# Side-chain changes in a nanobody designed against Immunity protein 50

Target, Immunity protein 50 from the Telluria group (possibly a single domain): MDERFLNWIEYLDNKAALANPFGGRSPSLDRLHLAQIVIGQAGDFHVSLNFAELPEPSPGRWAENGNDSVQLRLSFFDLNKLSISGAAHEGNLDVAASFGPDGQFKISSNQFNVELRYAYVSAALYPFNSAVFEEPKDWYRR

Starting nanobody (VHH): DVQLQESGGGLVQAGGSLRLSCAASGSIDDLVAVGWWRQAPGKEREFVARILGGDRIKLADSVKGRFTISIDSAENTLALQMNRLKPEDTAVYYCFAFQGDFYWGQGTQVTVSS

Folding the sequences together gives this model.
């Protein structure tokens, strides 16, 4: 059986939302642009990570609609640990993201690192045209 | 896009009870999180309660033991049962949903008199 390994998508509490668009495969999280971090007031933490280009496979409708990439938004709830370290940055910050056992998640780069433990994680996908992309206002409003 | 509408607010004496409801435009069972925040005049918005993934309940410490949050799947509504109300519970109560983004209702006024 030549089934591709579904690694980080398997940690999501809403796996189908990502497995279906990506044909049962997990796109690499080794090089993403860190677009935004939101620390919520109720034990929630959200991160927006941009792929440099549409992953393969992805829905043909995304490219047909003029999109050349997709933003992955991860929303973590019921945090047991949150550690953020590093310096403020300007411009593109290339990061790697990884899921581990027992509710571990990390963002790693030379300048900026996040480590957290969570009880629940959901993901959403926002395809975009990189020439005109602007982060939607108030998506994290409470 | 989720539309939310609260109901059930009103005036009640301290020690009394109220039940708030929130109707959602789509299936409430498909939402990642649903819950309540409140805002008293001149104060910051304050978390009250939420249900995550349909079964993970969190309540603010100030309401534990007095408030109960639940989903009625048949009516497609979120409820907040508020017991032993105190004047400090006086606020506009907002229903919220999270599905990739946060969505908010318009709010319902709860007033607790001494």
């Amino acid at each position: 059986m030549d089934e591709r390994f579904l690694n980080w998508i398997e940690y999501l509490d809403n796996k189908a939302a990502l497995a279906n668009p990506f044909g049962g495969r997990s796109p690499s999280l080794d090089r993403l642009h860190l677009a935004q971090i939101v620390i919520g007031q109720a034990g929630d933490f959200h991160v927006s990570l941009n792929f440099a280009e549409l992953p393969e496979p992805s829905p043909g409708r995304w490219a047909e609609n003029g999109n050349d990439s997709v933003q992955l938004r991860l929303s973590f709830f019921d945090l047991n640990k949150l550690s953020i370290s590093g310096a403020a940055h300007e411009g593109n910050l290339d990061v790697a993201a990884s899921f581990g056992p027992d509710g571990q998640f990390k963002i790693s780069s030379n300048q900026f690192n996040v480590e957290l433990r969570y009880a629940y994680v959901s993901a959403a996908l926002y395809p975009f045209n990189s020439a005109v992309f602007e982060e939607p206002k108030d998506w994290y409003r409470r | 896009d989720v539309q939310l509408q609260e109901s059930g607010g009103g005036l009640v004496q301290a020690g009394g009870s109220l039940r708030l409801s929130c109707a959602a435009s789509g299936s409430i069972d498909d939402l990642v999180a649903v819950g309540w925040w409140r805002q008293a005049p001149g104060k910051e918005r304050e978390f009250v309660a939420r249900i995550l993934g349909g079964d993970r309940i969190k309540l603010a410490d100030s309401v534990k033991g007095r408030f109960t949050i639940s989903i009625d799947s048949a009516e497609n509504t979120l409820a907040l049962q508020m017991n032993r109300l105190k004047p400090e519970d006086t606020a506009v109560y907002y229903c919220f949903a999270f599905q990739g983004d946060f969505y908010w209702g318009q709010g319902t006024q709860v007033t607790v008199s001494s």

The site spans several target strands and their adjoining loops. Binder V32 in CDR1 and L52 in CDR2 lie against target F77 and Y120, while F98 and F102 in CDR3 meet target H46. Salt bridges join binder R50 to target D78 and binder D101 to target R73, and the framework touches target Q41, A42 and R142.

Numbering runs sequentially along each chain, and residues belong to the binder unless marked as the target's. All structures and binding outcomes are computed predictions, with no measurements behind them. Each candidate is made from, and compared with, the parent, meaning the best design so far.

## V32F

In the starting design, V32 rests against target F77, Y120 and S122. Following V32F, the nanobody is predicted to bind more tightly, and this candidate becomes the parent.

F32 keeps target F77 and S122 and exchanges target Y120 for D13. Elsewhere, R56 gains a hydrogen bond to target Y120, and the backbones of R45 and F47 bond to target Q41, while F98 loses target H46 and D101 loses target W139. The larger ring probably fills this partly aromatic surface better, though the new hydrogen bonds may contribute.

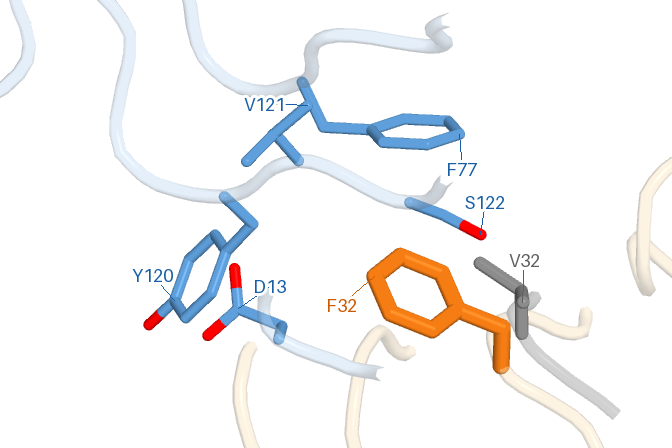
V32F beside target D13, F77, Y120, V121 and S122, with the old side chain gray, the new one orange and target residues blue. Each close-up shows one of several predicted models, with close polar atoms joined by dashes; some don't hold up in repeat predictions, and the text doesn't count them.

## L52G

L52 lies against the rings of target F77 and Y120. L52G counts as a loss for predicted binding.

Glycine only grazes target Y120, and the hydrogen bonds gained with V32F disappear, although R50 now bonds to target Y120 and F98 regains target H46. Removing the leucine with nothing to take its place probably leaves the two rings poorly covered.

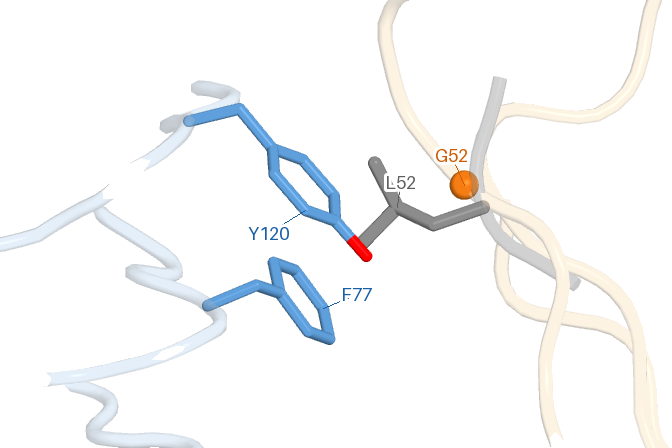
L52G with target F77 and Y120.

## D29S, A33V and G54K

D29 and A33 in CDR1 and G54 in CDR2 have no consistent contact with the target. With D29S, A33V and G54K together, predicted binding suffers.

V33 reaches target F77, while S29 and K54 stay out of contact. This candidate alone cannot assign the loss to any one change.

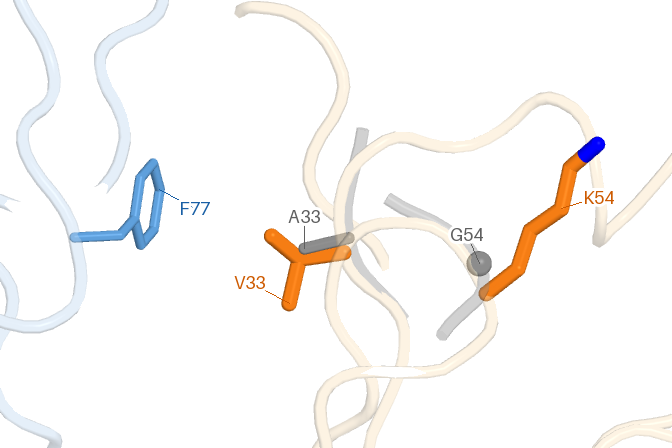
A33V and G54K with target F77.

## A33V

Here the only change is at A33, which makes no lasting target contact in the parent. Following A33V, the nanobody is expected to bind less tightly.

Valine again meets target F77, so an added hydrophobic contact is no guarantee of a gain. The contacts do not explain the loss, though the branched side chain may crowd its neighbours in this parent.

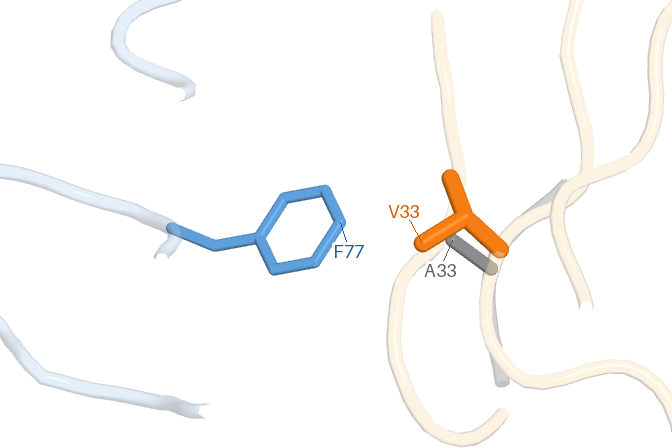
A33V with target F77.

## L31F

L31 sits in CDR1 without engaging the target. L31F rates as neutral for predicted binding, and the parent is retained. Phenylalanine also finds no stable partner, which probably explains the indifference.

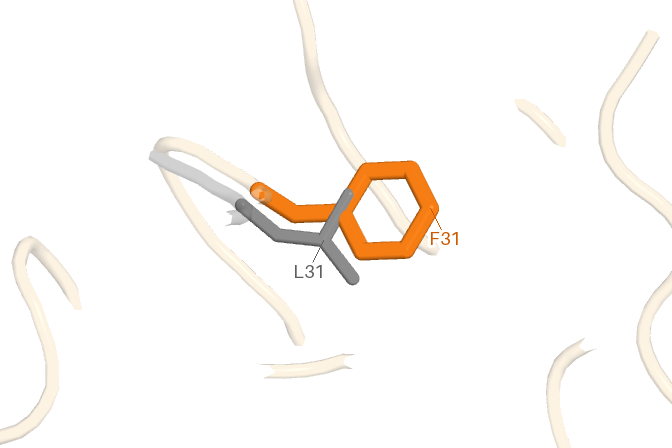
L31F, with no target residue near enough to be drawn.

## D29S, G53P and I57T

Neither D29 in CDR1 nor G53 and I57 in CDR2 touch the target consistently. Under D29S, G53P and I57T, modelled binding weakens.

P53 brushes target Y120, and the other two remain uninvolved. The contacts offer no clear cause, but an altered CDR2 shape is possible.

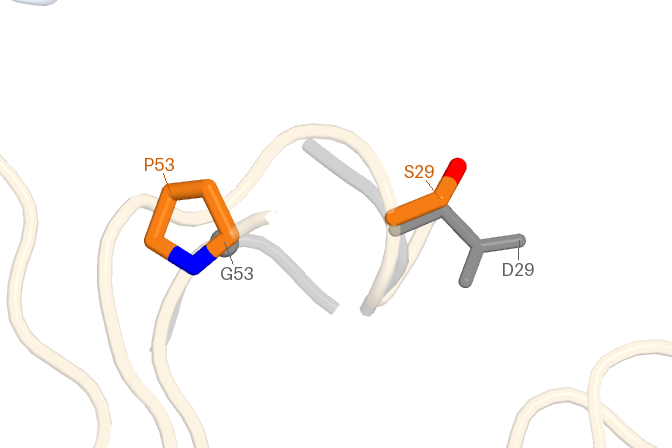
G53P and D29S, with no target residue within drawing range.

## F32L, L52Y and F102T

F32 contacts target D13, F77 and S122, L52 contacts target F77 and Y120, and F102 sits against target H46, W139 and Y140. Following F32L, L52Y and F102T, the nanobody is predicted to bind far less tightly.

No reliable binding arrangement emerges, so new contacts cannot be read. Disturbing the packing of all three CDRs at once may be more than the interface tolerates.

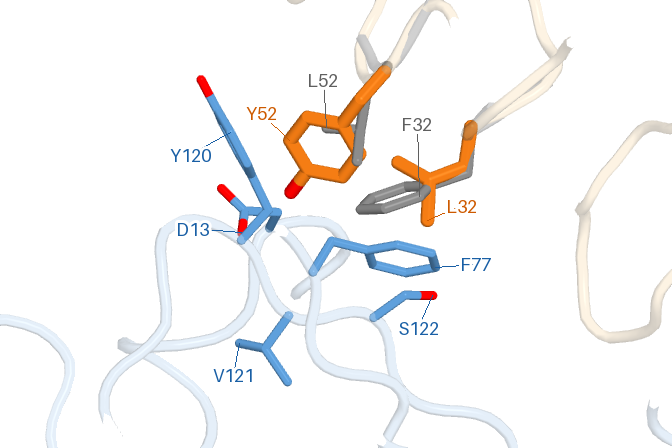
L52Y and F32L, laid onto the parent's pose, with target D13, F77, Y120, V121 and S122.

## R56I, F98I and F102L

R56 lies along target Y120 and hydrogen-bonds to it, F98 touches target S75 and F77, and F102 meets target H46, W139 and Y140. R56I, F98I and F102L amount to a large loss for predicted binding.

The candidate cannot be placed on the target with confidence. All three replacements are hydrophobic, which suggests that hydrophobicity alone cannot stand in for the two flat rings and the hydrogen bond together.

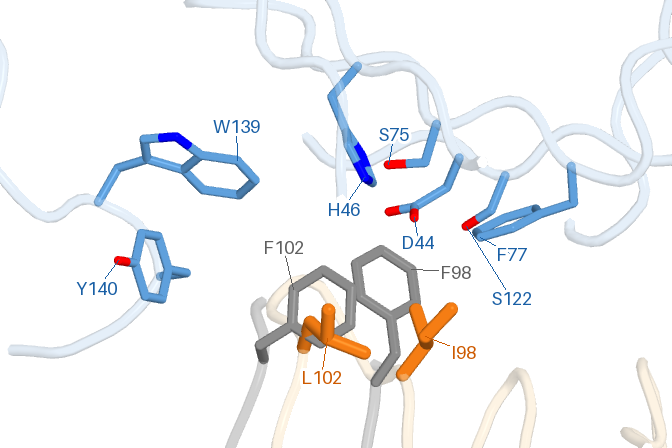
F102L and F98I with target D44, H46, S75, F77, S122, W139 and Y140.

## F98Y

F98, in CDR3, rests on target S75 and F77. With F98Y, predicted binding suffers severely.

The modelled complex becomes uncertain, although only a hydroxyl has been added. The ring probably occupies a snug space with no room or hydrogen-bond partner for a polar tip.

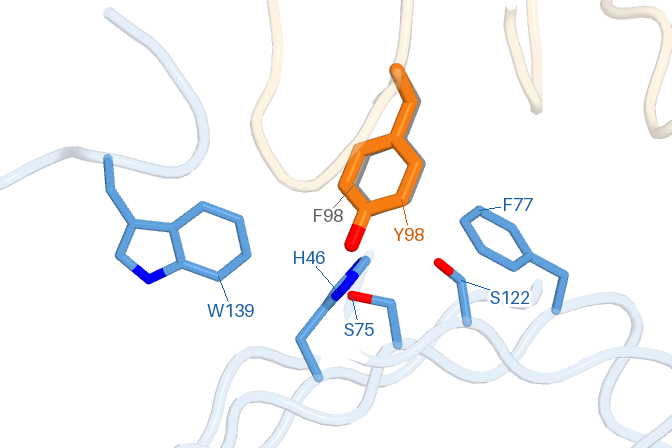
F98Y, laid onto the parent's pose, with target H46, S75, F77, S122 and W139.

## L52P

The parent's L52 covers target F77 and Y120. Following L52P, the nanobody is expected to bind much more weakly.

No dependable pose results. Proline removes the backbone NH and restricts backbone angles, so it may distort CDR2 as well as giving up the leucine's reach.

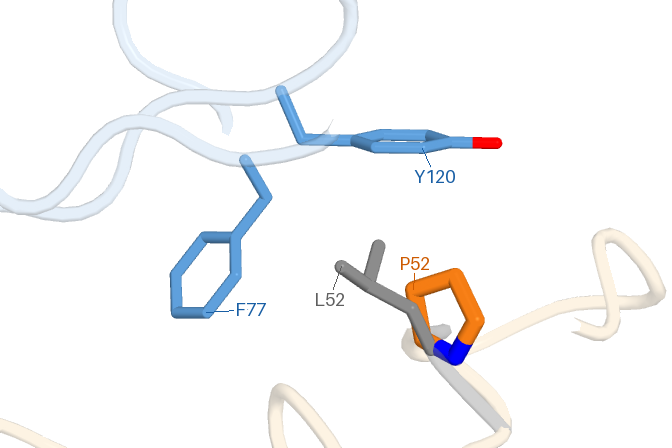
L52P with target F77 and Y120.

## L52N

This change puts a polar residue of similar size where L52 meets target F77 and Y120. L52N registers as a loss for computed binding.

N52 keeps target Y120 but loses target F77. F32 adds target V121, while R50 touches target F77 and replaces K58 in bonding to the backbone of target A42. An amide is probably a poorer match than leucine for this aromatic patch.

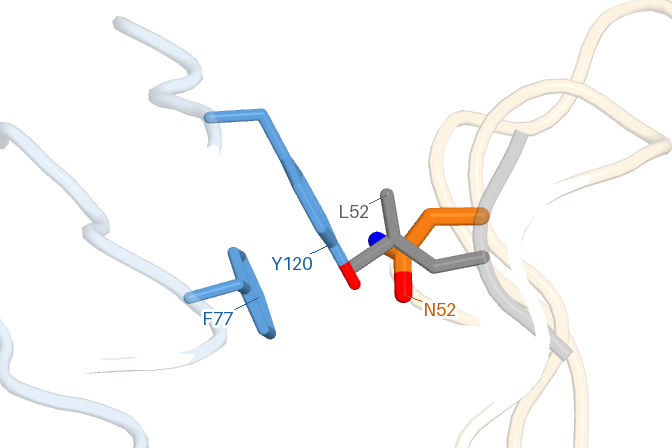
L52N with target F77 and Y120.

## G100F

G100, in CDR3, hydrogen-bonds through its backbone to target Y126. With G100F, predicted binding falls sharply.

The nanobody's placement is no longer trustworthy. Glycine likely permits a close approach or a backbone turn that a bulky residue prevents.

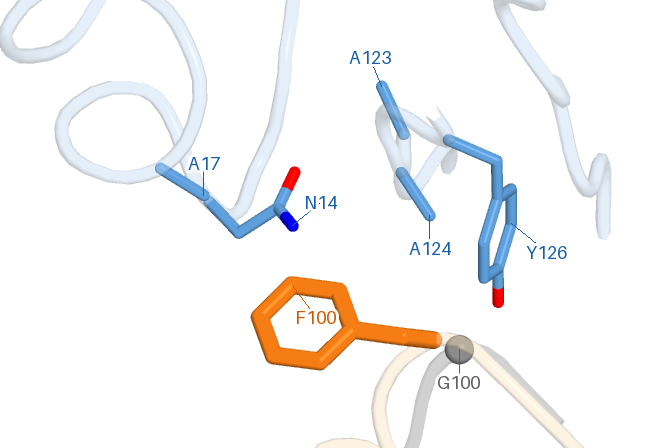
G100F with target N14, A17, A123, A124 and Y126.

## R56G, D101N and F102I

R56 bonds to target Y120, D101 forms a salt bridge with target R73 and a hydrogen bond with target Y126, and F102 contacts target H46, W139 and Y140. Following R56G, D101N and F102I, the nanobody is predicted to bind far less tightly.

There is no credible complex to inspect. Loss of the charge pair, the ring or the arginine could each contribute.

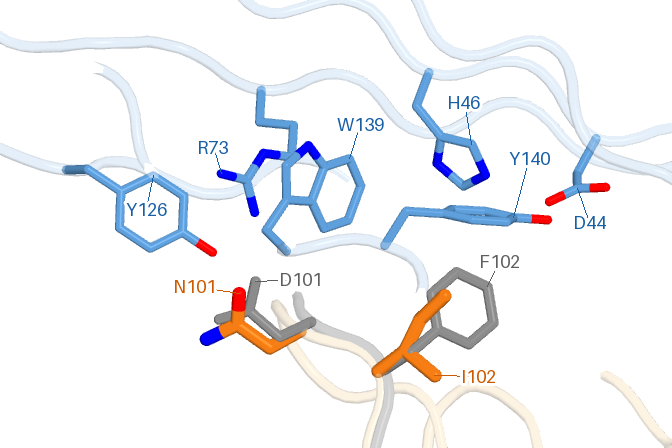
F102I and D101N, laid onto the parent's pose, with target D44, H46, R73, Y126, W139 and Y140.

## R50Y, L52F and R56M

Within CDR2, R50 pairs with target D78, L52 touches target F77 and Y120, and R56 bonds to target Y120. R50Y, L52F and R56M count as a setback for predicted binding.

Y50 bonds to the backbone of target A42 and leans on target F77, F52 spans target F77, D78 and Y120, and M56 stays against target Y120. The extra packing apparently fails to repay the lost salt bridge and the lost hydrogen bond from R56.

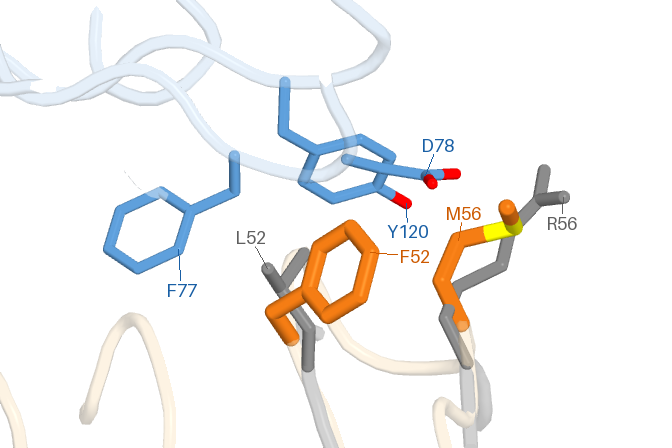
L52F and R56M with target F77, D78 and Y120.

## R50P, L52V and F102R

R50 supplies the salt bridge to target D78, L52 lies on target F77 and Y120, and F102 lies on target H46, W139 and Y140. Under R50P, L52V and F102R, modelled binding deteriorates greatly.

The binding geometry is unresolved. A proline in place of the charge pair and a charge among the target's rings are both plausible causes, and the shorter valine may add to them.

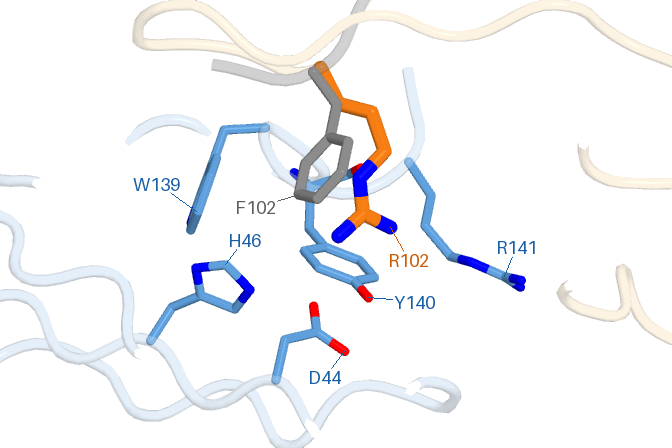
F102R, laid onto the parent's pose, with target D44, H46, W139, Y140 and R141.

## L52F, R56T and G100L

L52 contacts target F77 and Y120, R56 bonds to target Y120, and the G100 backbone bonds to target Y126. Following L52F, R56T and G100L, the nanobody is expected to bind much less tightly.

No convincing pose is found. The result agrees with G100F in suggesting little tolerance for bulk at position 100, though the CDR2 changes may share responsibility.

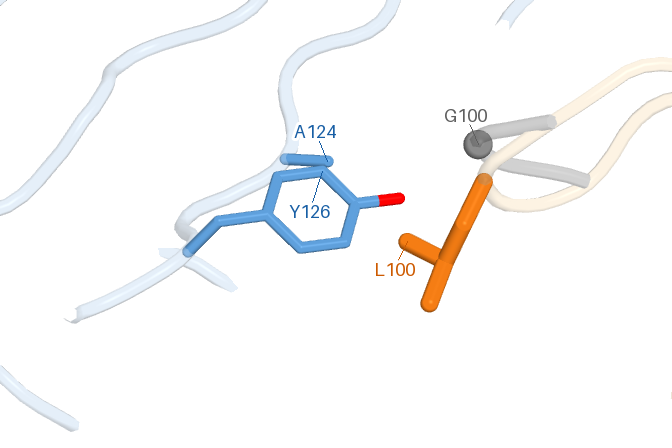
G100L with target A124 and Y126.

## A33V, L52G and G53P

A33 and G53 have no regular target contact in the parent, while L52 rests on target F77 and Y120. A33V, L52G and G53P amount to a large win for predicted binding, and this candidate becomes the parent.

V33 now covers target F77 and Y120, P53 sits against target D13 and Y120, and G52 only skims target Y120. F32 extends to target N14 and V121, and R50 bonds to the backbone of target A42. The hydrogen bonds from R45 and F47 to target Q41, and from R56 to target Y120, are lost.

A33V and L52G each weaken predicted binding alone, and G53P otherwise appears only in a losing combination. A reasonable inference is that removing the leucine makes room for valine and proline to take over its patch, although no candidate isolates the proline's share.

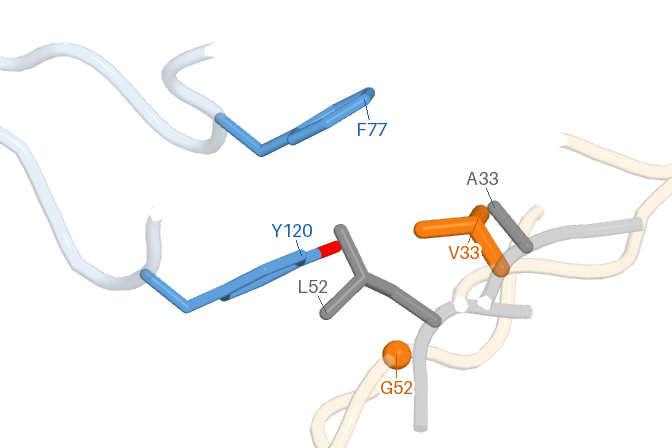
L52G and A33V with target F77 and Y120.

## The final design

The best design carries V32F, A33V, L52G and G53P. Its predicted binding is far better than that of the start, and its interface is modelled with confidence.

Final sequence: DVQLQESGGGLVQAGGSLRLSCAASGSIDDLFVVGWWRQAPGKEREFVARIGPGDRIKLADSVKGRFTISIDSAENTLALQMNRLKPEDTAVYYCFAFQGDFYWGQGTQVTVSS

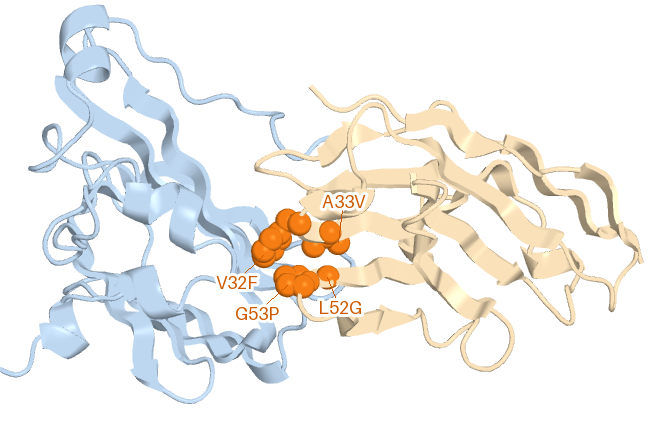
The whole final complex, with the target pale blue, the binder pale orange and side chains that differ from the start as orange spheres.

## What this target wants from a binder

The predictions favor close nonpolar cover of target F77 and Y120. The best arrangement found has phenylalanine at 32 along with valine at 33, glycine at 52 and proline at 53, the last three introduced as a set. Without those partners, leucine at 52 outperforms glycine, asparagine and proline.

In CDR3, they favor phenylalanine at 98 against target H46, S75 and F77, and glycine at 100, whose backbone bonds to target R73 and Y126. They also support keeping F102 against target H46, W139 and Y140, and the salt bridges from R50 to target D78 and from D101 to target R73, though these positions are changed only in combinations.

The changes to avoid are a hydroxyl at 98, bulk at 100, proline at 52, and replacement of several established ring or charge contacts at once.